Mutating a nanobody against a glutathione-specific gamma-glutamylcyclotransferase

The target, from a Paracoccaceae bacterium: MNKSYFFGYGSLVNIHTHSYLPYEKANIAGWRRKWCYTKFRDTPFLSAHFVDHGQISGLIALVPNNDWSALDERENGYDRTKIPFYSDNNDGISEIQIYHVPDRNLSNYRSKKGIILSYLDCVIKGYLKQFGEEGVADFFETTDGWNCKIFNDRLNPIYPRHVELSPYERSLVDYYLKRAKKK

The starting nanobody: QVQLVESGGGLVQAGGSLRLSCAASGRTSGTYAMGWFRQAQGKEREFVATIDLGGGRTYYTNSVKGRFTISRDDATNTVYLQMNSLKPEDTAIYYCAAIRSMLFVSGSIYPNPVYWGQGTQVTVSS

The two are predicted to dock like this:
């Protein structure tokens, strides 16, 4: 049986942004998240890339019937790549793919807007739900590229899958973001 | 770029021990986790053990836990598999592998081996 999964490490961890089932918590060694600028927007994309001692938490979820078309459209500007693996387990996972910004789409142009805060809010709410506050702290520790500007669009969110935050959730994002930017 | 050469296989009685070695050419410290896989005749190659970059964490398939120990010596670029309390079911060709990444899901490990050795035969007689 050929079951294809994605590995999500950003907004795909927020299960309210999609309906892919089943999903499970996962960790992948050899990878880190990184904010990077692209040719497409004035705001950075959250990407992932291979690094020696990296490890990131996220979710895997089934792509029904190996039909990636909707997910590819959602992740426009990214490529997906298979994480080739050898498995002696009989759990039915035959393929796992991860979205990343390919080198051809990268730009050295630095946006005046910076990271879309409504996007980060969506991501962190997802991590909080799946991994708790410790998982949120880990997200910031395992993501590179925090030395860019922040575009605070909370009053008029521009991220299509923006979410409402409780006062607690808002304070959590603000606290860790402030710490990450000082490093 | 990385070449892996296994040694230390052979014939051993059930209950006995063997130590496999894997000499790597090139530097694997800080770049690859390392692992052992095995393939019995007529079966698919299966994961046996991995050791993380820097040697801090080890992982084993259930059938070898408590009997097998993986270790690495980064100064000599060598990975070892100490196999104790051997059983006839452990008979296989054992392969060393360099692992670029590992996915962990619900206690299962999905290593991404990118370089393989040619293997060393281990035969456990009853």
């Amino acid at each position: 049986m050929n079951k294809s999964y994605f590995f999500g490490y950003g907004s795909l961890v927020n299960i309210h942004t999609h309906s892919y089932l089943p999903y499970e918590k996962a960790n992948i060694a050899g990878w880190r998240r990184k904010w990077c600028y692209t040719k497409f927007r004035d705001t950075p994309f959250l990407s992932a890339h291979f690094v020696d001692h990296g490890q990131i938490s996220g979710l895997i979820a089934l792509v029904p019937n190996n039909d990636w078309s909707a997910l590819d459209e959602r992740e426009n500007g990214y490529d997906r790549t298979k994480i080739p693996f050898y498995s002696d387990n009989n759990d039915g996972i035959s393929e796992i793919q991860i979205y990343h910004v390919p080198d051809r789409n990268l730009s050295n142009y630095r946006s005046k807007k910076g990271i879309i805060l409504s996007y980060l809010d969506c991501v962190i709410k997802g991590y909080l739900k799946q991994f708790g506050e410790e998982g949120v702290a880990d997200f910031f520790e395992t993501t590179d590229g925090w030395n860019c500007k922040i575009f605070n669009d909370r009053l008029n969110p521009i991220y299509p899958r923006h979410v409402e935050l409780s006062p607690y959730e808002r304070s959590l994002v603000d606290y860790y973001l402030k710490r990450a930017k000082k490093k | 770029q990385v070449q892996l050469v296994e040694s230390g296989g052979g014939l051993v009685q059930a209950g006995g021990s063997l130590r496999l070695s894997c000499a790597a050419s090139g530097r694997t410290s800080g770049t690859y986790a390392m692992g052992w896989f095995r393939q019995a005749q007529g079966k698919e190659r299966e994961f046996v053990a991995t050791i993380d970059l820097g040697g801090g964490r080890t992982y084993y398939t259930n059938s070898v836990k408590g009997r097998f120990t993986i270790s690495r010596d980064d100064a000599t670029n060598t990975v070892y598999l100490q196999m104790n309390s051997l059983k006839p079911e452990d008979t296989a060709i054992y392969y060393c592998a360099a692992i670029r990444s590992m996915l962990f899901v619900s206690g299962s490990i999905y290593p991404n081996p990118v370089y393989w050795g040619q293997g060393t035969q281990v035969t456990v007689s009853s």

Each chain is numbered sequentially, without an antibody numbering scheme. The nanobody's CDR3 lies along the target strand running from Glu24 to Ala29 and against the loop from Phe85 to Asp91. Its framework meets target Tyr86 and Asp88, and its CDR2 reaches target His53 and Gln55.

All structures and binding changes here are computed predictions, unconfirmed by measurement. Each mutant is made from the working design, the best so far, and compared with it.

What does Y110H, in CDR3, do to the starting nanobody?

Result: The mutant is far less likely to bind, by the model. Tyr110 rests against target Phe85, Ser87 and Asp91 and hydrogen-bonds to Asp91. With histidine there is no reliable placement of the nanobody, so new contacts cannot be read. The shorter, more polar ring may be unable to reach the aspartate while covering the phenylalanine. Tyr110 stays.

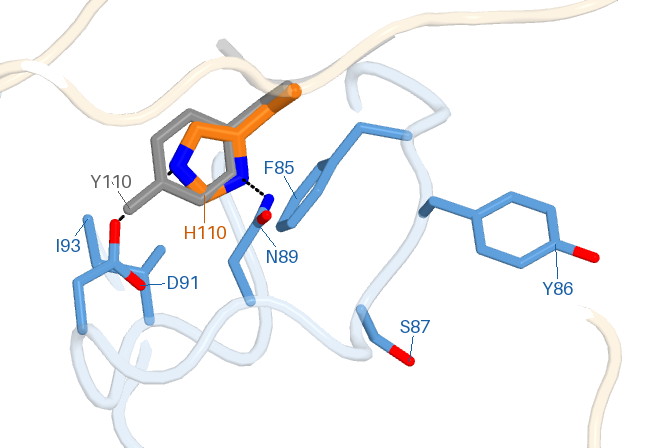
Y110H beside target Phe85, Ser87 and Asp91, with the old side chain gray, the new one orange and target residues blue. Only one of the repeated predictions is pictured each time, with dashes for its possible hydrogen bonds; the discussion ignores those that don't recur across predictions.

How does S108R, also in CDR3, fare?

Result: This mutant is expected to be a stronger binder. Ser108 hydrogen-bonds to target Asn89, whereas Arg108 forms a salt bridge with target Glu24. A long, positive side chain probably suits this acidic part of the surface. S108R enters the working design.

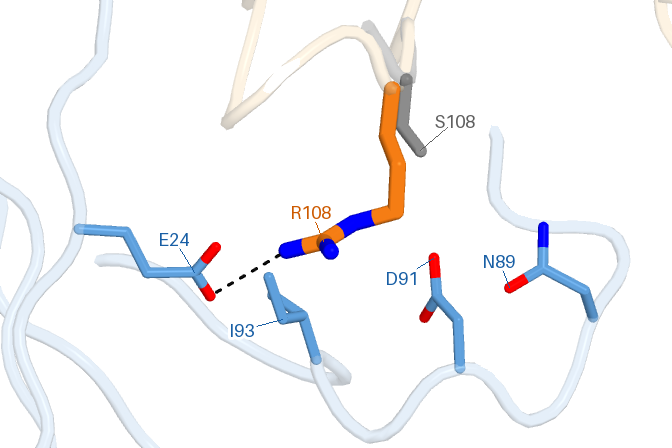
S108R with target Glu24, Asn89 and Asp91.

What follows from enlarging a CDR3 ring with F104W?

Result: Predicted binding is about the same. Either residue lies against target Asn27 and pairs with it backbone to backbone. Tryptophan also reaches target Ala29, and binder Ser106 gains a backbone bond to target Lys25, but these additions bring no evident benefit. Phe104 is kept.

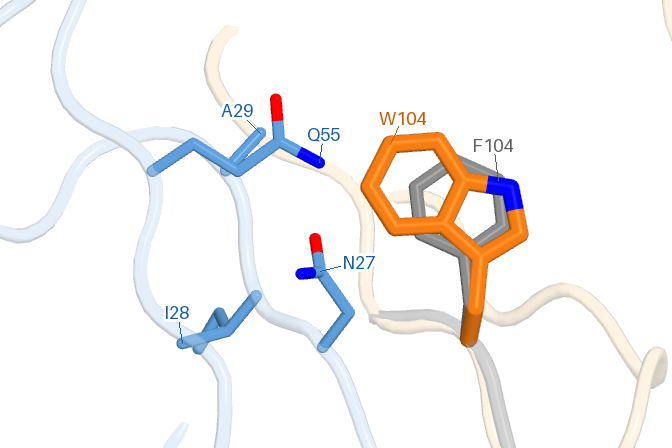
F104W near target Asn27 and Ala29.

What is the effect of M102L, in the same stretch?

Result: The mutant is about as likely to bind, by the model. Leucine keeps methionine's main-chain hydrogen bond with target Ala29, which needs no particular side chain. Elsewhere, binder Ile109 gains a backbone bond to target Asn89, while binder Tyr110 loses touch with target Ile93. Met102 remains.

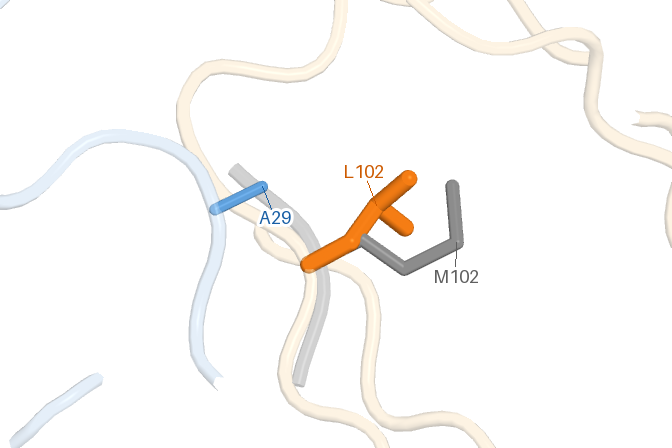
M102L beside target Ala29.

What happens when L103V shortens the next side chain?

Result: Expected binding hardly changes. Leu103 nestles among target Phe7, Ile28 and Ile96, of which valine reaches only Ile28. Binder Val105 now touches target Ile93, however, and binder Ser106 makes a backbone bond with target Lys25, perhaps offsetting the loss. The working design keeps leucine.

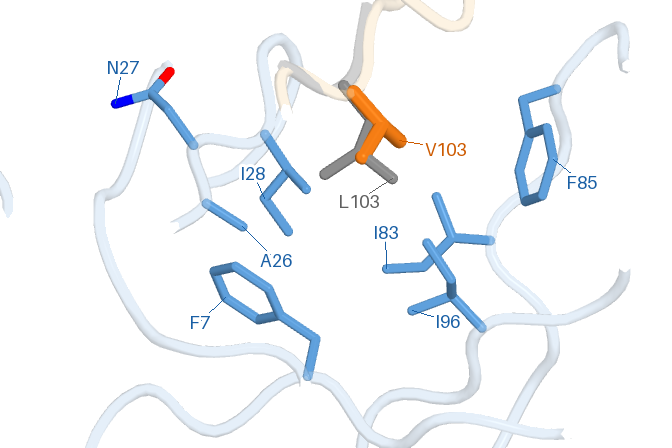
L103V among target Phe7, Ile28 and Ile96.

How does Y110W compare with the working design?

Result: It is predicted to bind more weakly. Tyr110 now contacts target Phe85, Asp91 and Ile93. Tryptophan keeps Phe85 and Ile93 and adds Asn89 and Ile96, but gives up the hydrogen bond to Asp91. Taken with the histidine mutant, this suggests that tyrosine's ring and terminal hydroxyl fit the site in a way other aromatics do not. The mutation is dropped.

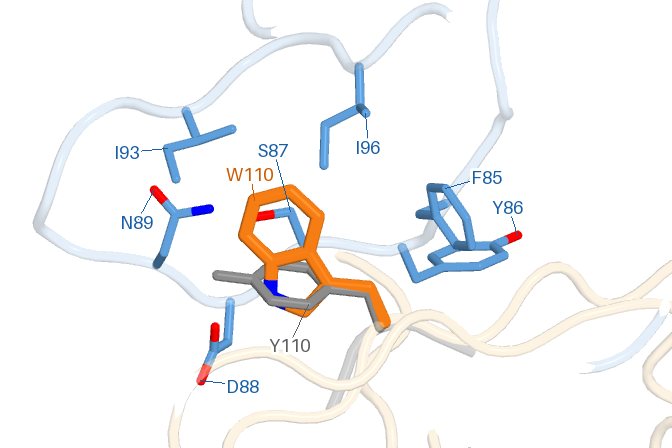
Y110W with target Phe85, Asn89, Ile93 and Ile96.

What does P111A, one step along CDR3, do?

Result: By the model, the mutant is more likely to bind. Alanine preserves proline's main-chain hydrogen bond with target Tyr86, and binder Asn112 loses its contact with target Pro84. These contacts do not explain the gain, though removing the proline ring may let the backbone settle more comfortably. P111A is carried forward.

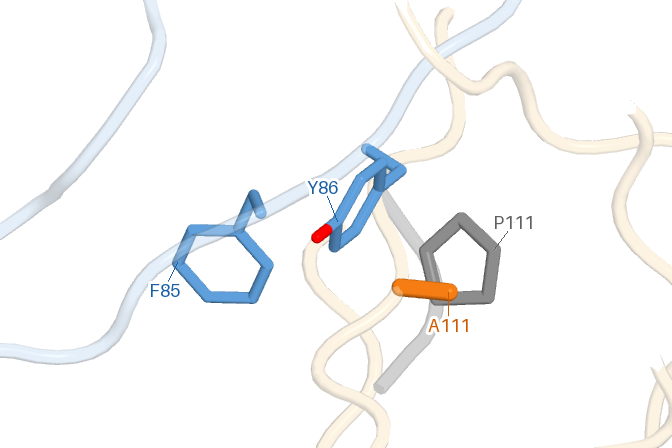
P111A beside target Phe85 and Tyr86.

What comes of placing a charge in CDR2 with L53K?

Result: The mutant is predicted to bind about as tightly. Leu53 leans on target His53, while lysine lies against target Asp52 and hydrogen-bonds to its backbone, without forming a salt bridge. The exchange appears to be an even one, and Leu53 stays.

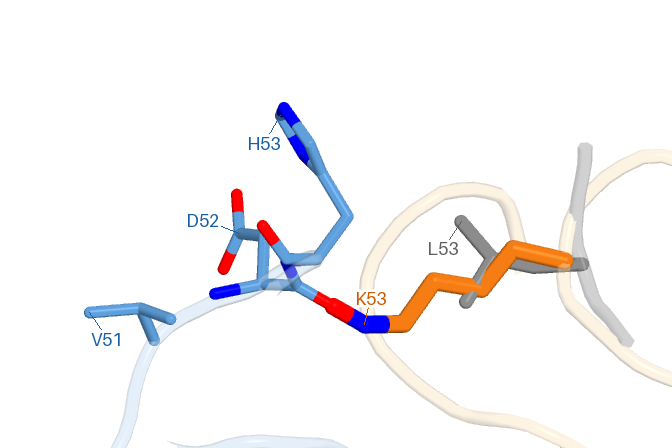
L53K near target Asp52 and His53.

How does removing a CDR3 hydroxyl with S106A affect binding?

Result: The prediction is essentially unchanged. Ser106 hydrogen-bonds to target Glu24, whereas alanine only grazes Glu24 and Lys25. Binder Leu53 also picks up a contact with target Asp52. The serine's bond seems dispensable, possibly because binder Arg108 already engages the glutamate. The mutation is not adopted.

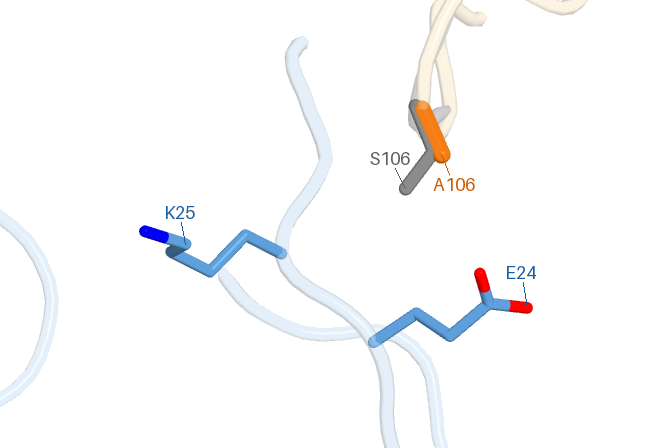
S106A beside target Glu24 and Lys25.

What do A111Y and P113D do together in CDR3?

Result: The double mutant is much less likely to bind, by the model. In the working design, Ala111 pairs with the backbone of target Tyr86 and Pro113 presses against that residue. The mutant has no dependable modelled arrangement. A bulky ring at 111 could crowd the pairing, or a charge at 113 could spoil the packing, but this mutant cannot separate the two. Both are discarded.

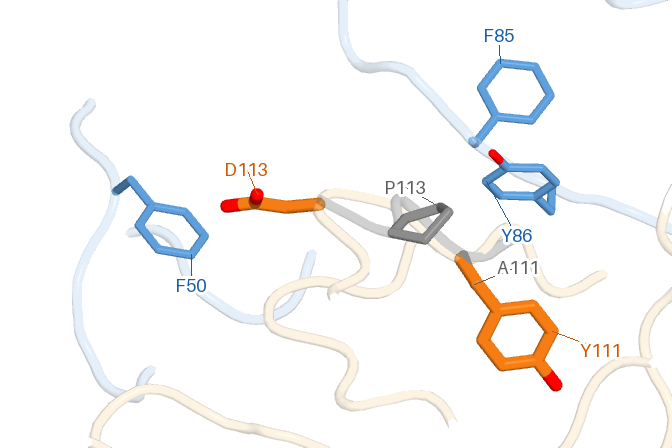
A111Y and P113D with target Phe85 and Tyr86.

What about T31I in CDR1 combined with S101T in CDR3?

Result: This pair is expected to make a much stronger binder. Thr101 keeps serine's hydrogen bond to target Trp31 and also packs against target Ile28, Trp31, Ile83 and Phe85, so its added methyl plausibly fills a hydrophobic hollow. Binder residue 31 only brushes target Asp52, as threonine or isoleucine. Its neighbours gain contacts, however: binder Gly30 makes a backbone bond to Asp52, and binder Tyr32 settles on target Ala29 and Gly30. Neither mutation can be credited alone, and both join the working design.

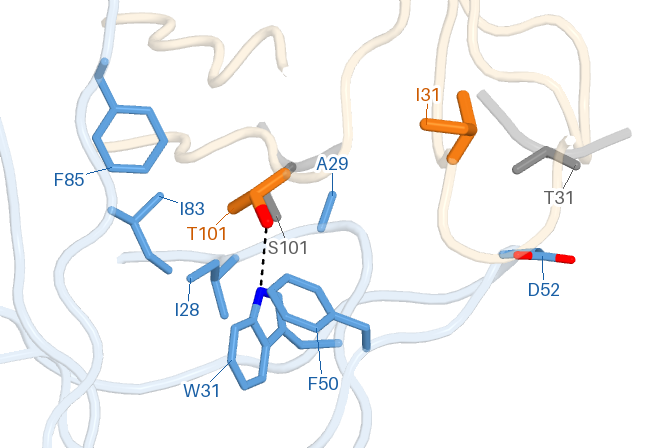
S101T and T31I with target Ile28, Trp31, Asp52, Ile83 and Phe85.

What does I31A then do in CDR1?

Result: The mutant is predicted to bind more weakly. Alanine sits against target Asp52 more fully than isoleucine does, and binder Tyr110 adds a contact with target Asn89. Yet binder Gly30 loses its bond to Asp52, and binder Tyr32 leaves target Ala29 and Gly30. Isoleucine may therefore act indirectly, by shaping CDR1 so that its neighbours reach the target. Ile31 is retained.

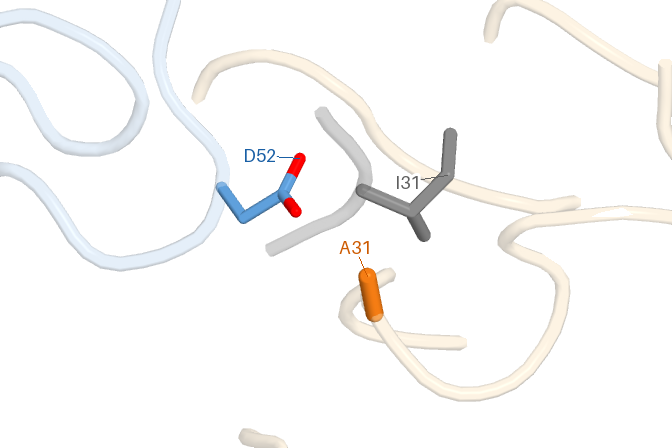
I31A near target Asp52, with the old binder laid onto the new pose.

How does P113K fare as a single mutation?

Result: Binding is far less likely, by the model. Pro113 packs against target Tyr86, and with lysine there the complex cannot be modelled with confidence. Both charges have now fared badly here, although aspartate came with a second mutation. Proline's compact, rigid ring probably matters for supporting the tyrosine or shaping CDR3. It stays.

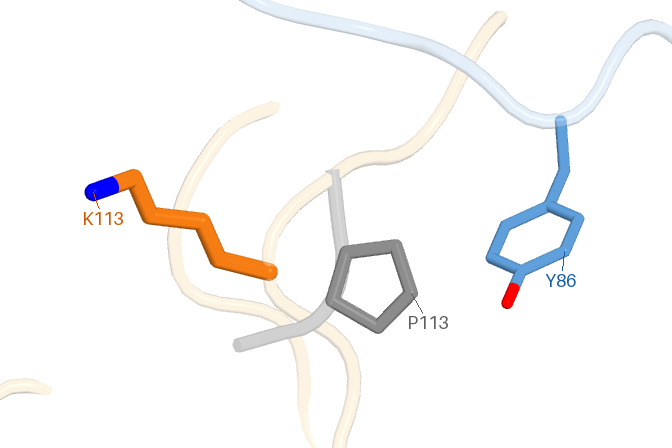
P113K beside target Tyr86.

What is the outcome of G54A in CDR2 together with F104V in CDR3?

Result: A weaker binder is expected. Ala54 rests on target His53, which glycine scarcely reaches. Val104 keeps the backbone bond with target Asn27 but loses phenylalanine's packing there. Binder Arg57 gains a hydrogen bond to target Gln55, while binder Thr101 stops packing against target Trp31. Since tryptophan is tolerated at 104, losing the ring is a plausible cause, but G54A could also be responsible. Neither is kept.

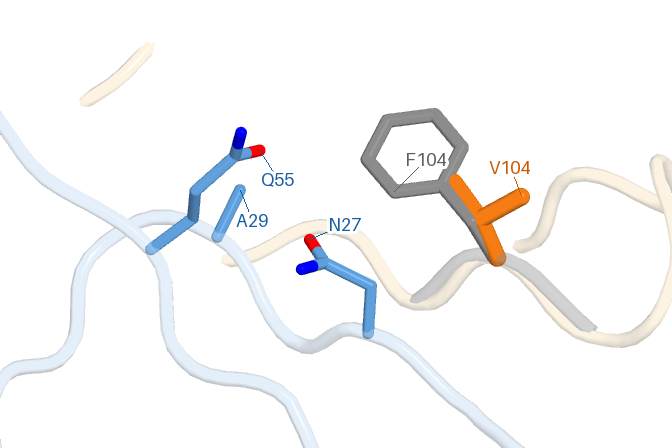
F104V near target Asn27, Ala29 and Gln55.

What happens with L103S and S106G together in CDR3?

Result: The mutant is predicted to bind far more weakly. Leu103 at this stage contacts target Phe7, Ile28, Phe85 and Ile96, and serine keeps only Phe85. Gly106 still hydrogen-bonds to target Glu24, now through its backbone. Because valine at 103 and alanine at 106 are each tolerated, a small polar residue in the hydrophobic pocket is the likelier culprit, though glycine may also loosen the loop. Both are set aside.

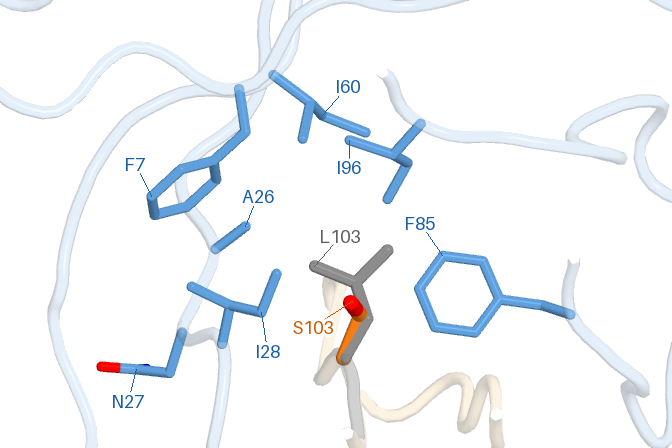
L103S among target Phe7, Ile28, Phe85 and Ile96.

The best design overall carries T31I, S101T, S108R and P111A. It is predicted to bind much more tightly than the starting nanobody, with a confidently modelled interface in which Arg108 forms salt bridges with both Glu24 and Asp91 of the target.

Its sequence: QVQLVESGGGLVQAGGSLRLSCAASGRTSGIYAMGWFRQAQGKEREFVATIDLGGGRTYYTNSVKGRFTISRDDATNTVYLQMNSLKPEDTAIYYCAAIRTMLFVSGRIYANPVYWGQGTQVTVSS

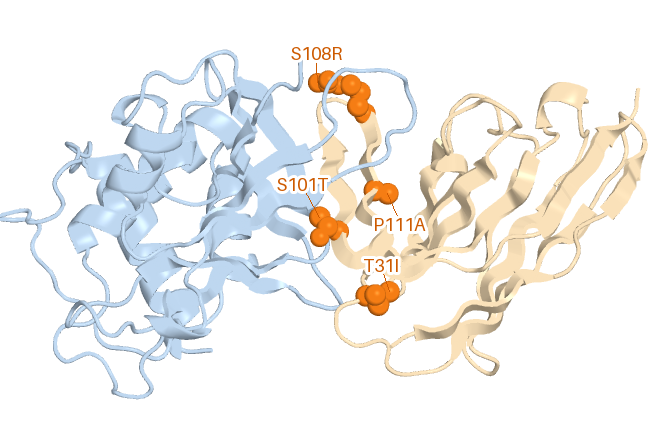
The final complex, with the target pale blue, the binder pale orange and side chains that differ from the start as orange spheres.

For this target, the predictions favor a CDR3 that pairs its backbone with target Asn27, Ala29 and Tyr86 and covers the hydrophobic surface around target Ile28 and Phe85. On the binder, they favor an aliphatic side chain at 103, tyrosine at 110 to reach target Asp91, arginine at 108 for the acidic patch, alanine over proline at 111, and proline at 113 against target Tyr86. Threonine at 101 and isoleucine at 31 are favored as a pair. Positions 53, 102 and 106 accept the single substitutions tried, and 104 accepts either phenylalanine or tryptophan.

The predictions argue against histidine or tryptophan at 110, a charge at 113 and alanine at 31. With less certainty, since each is tested only in a double mutant, they also discourage a polar residue at 103 and loss of the ring at 104.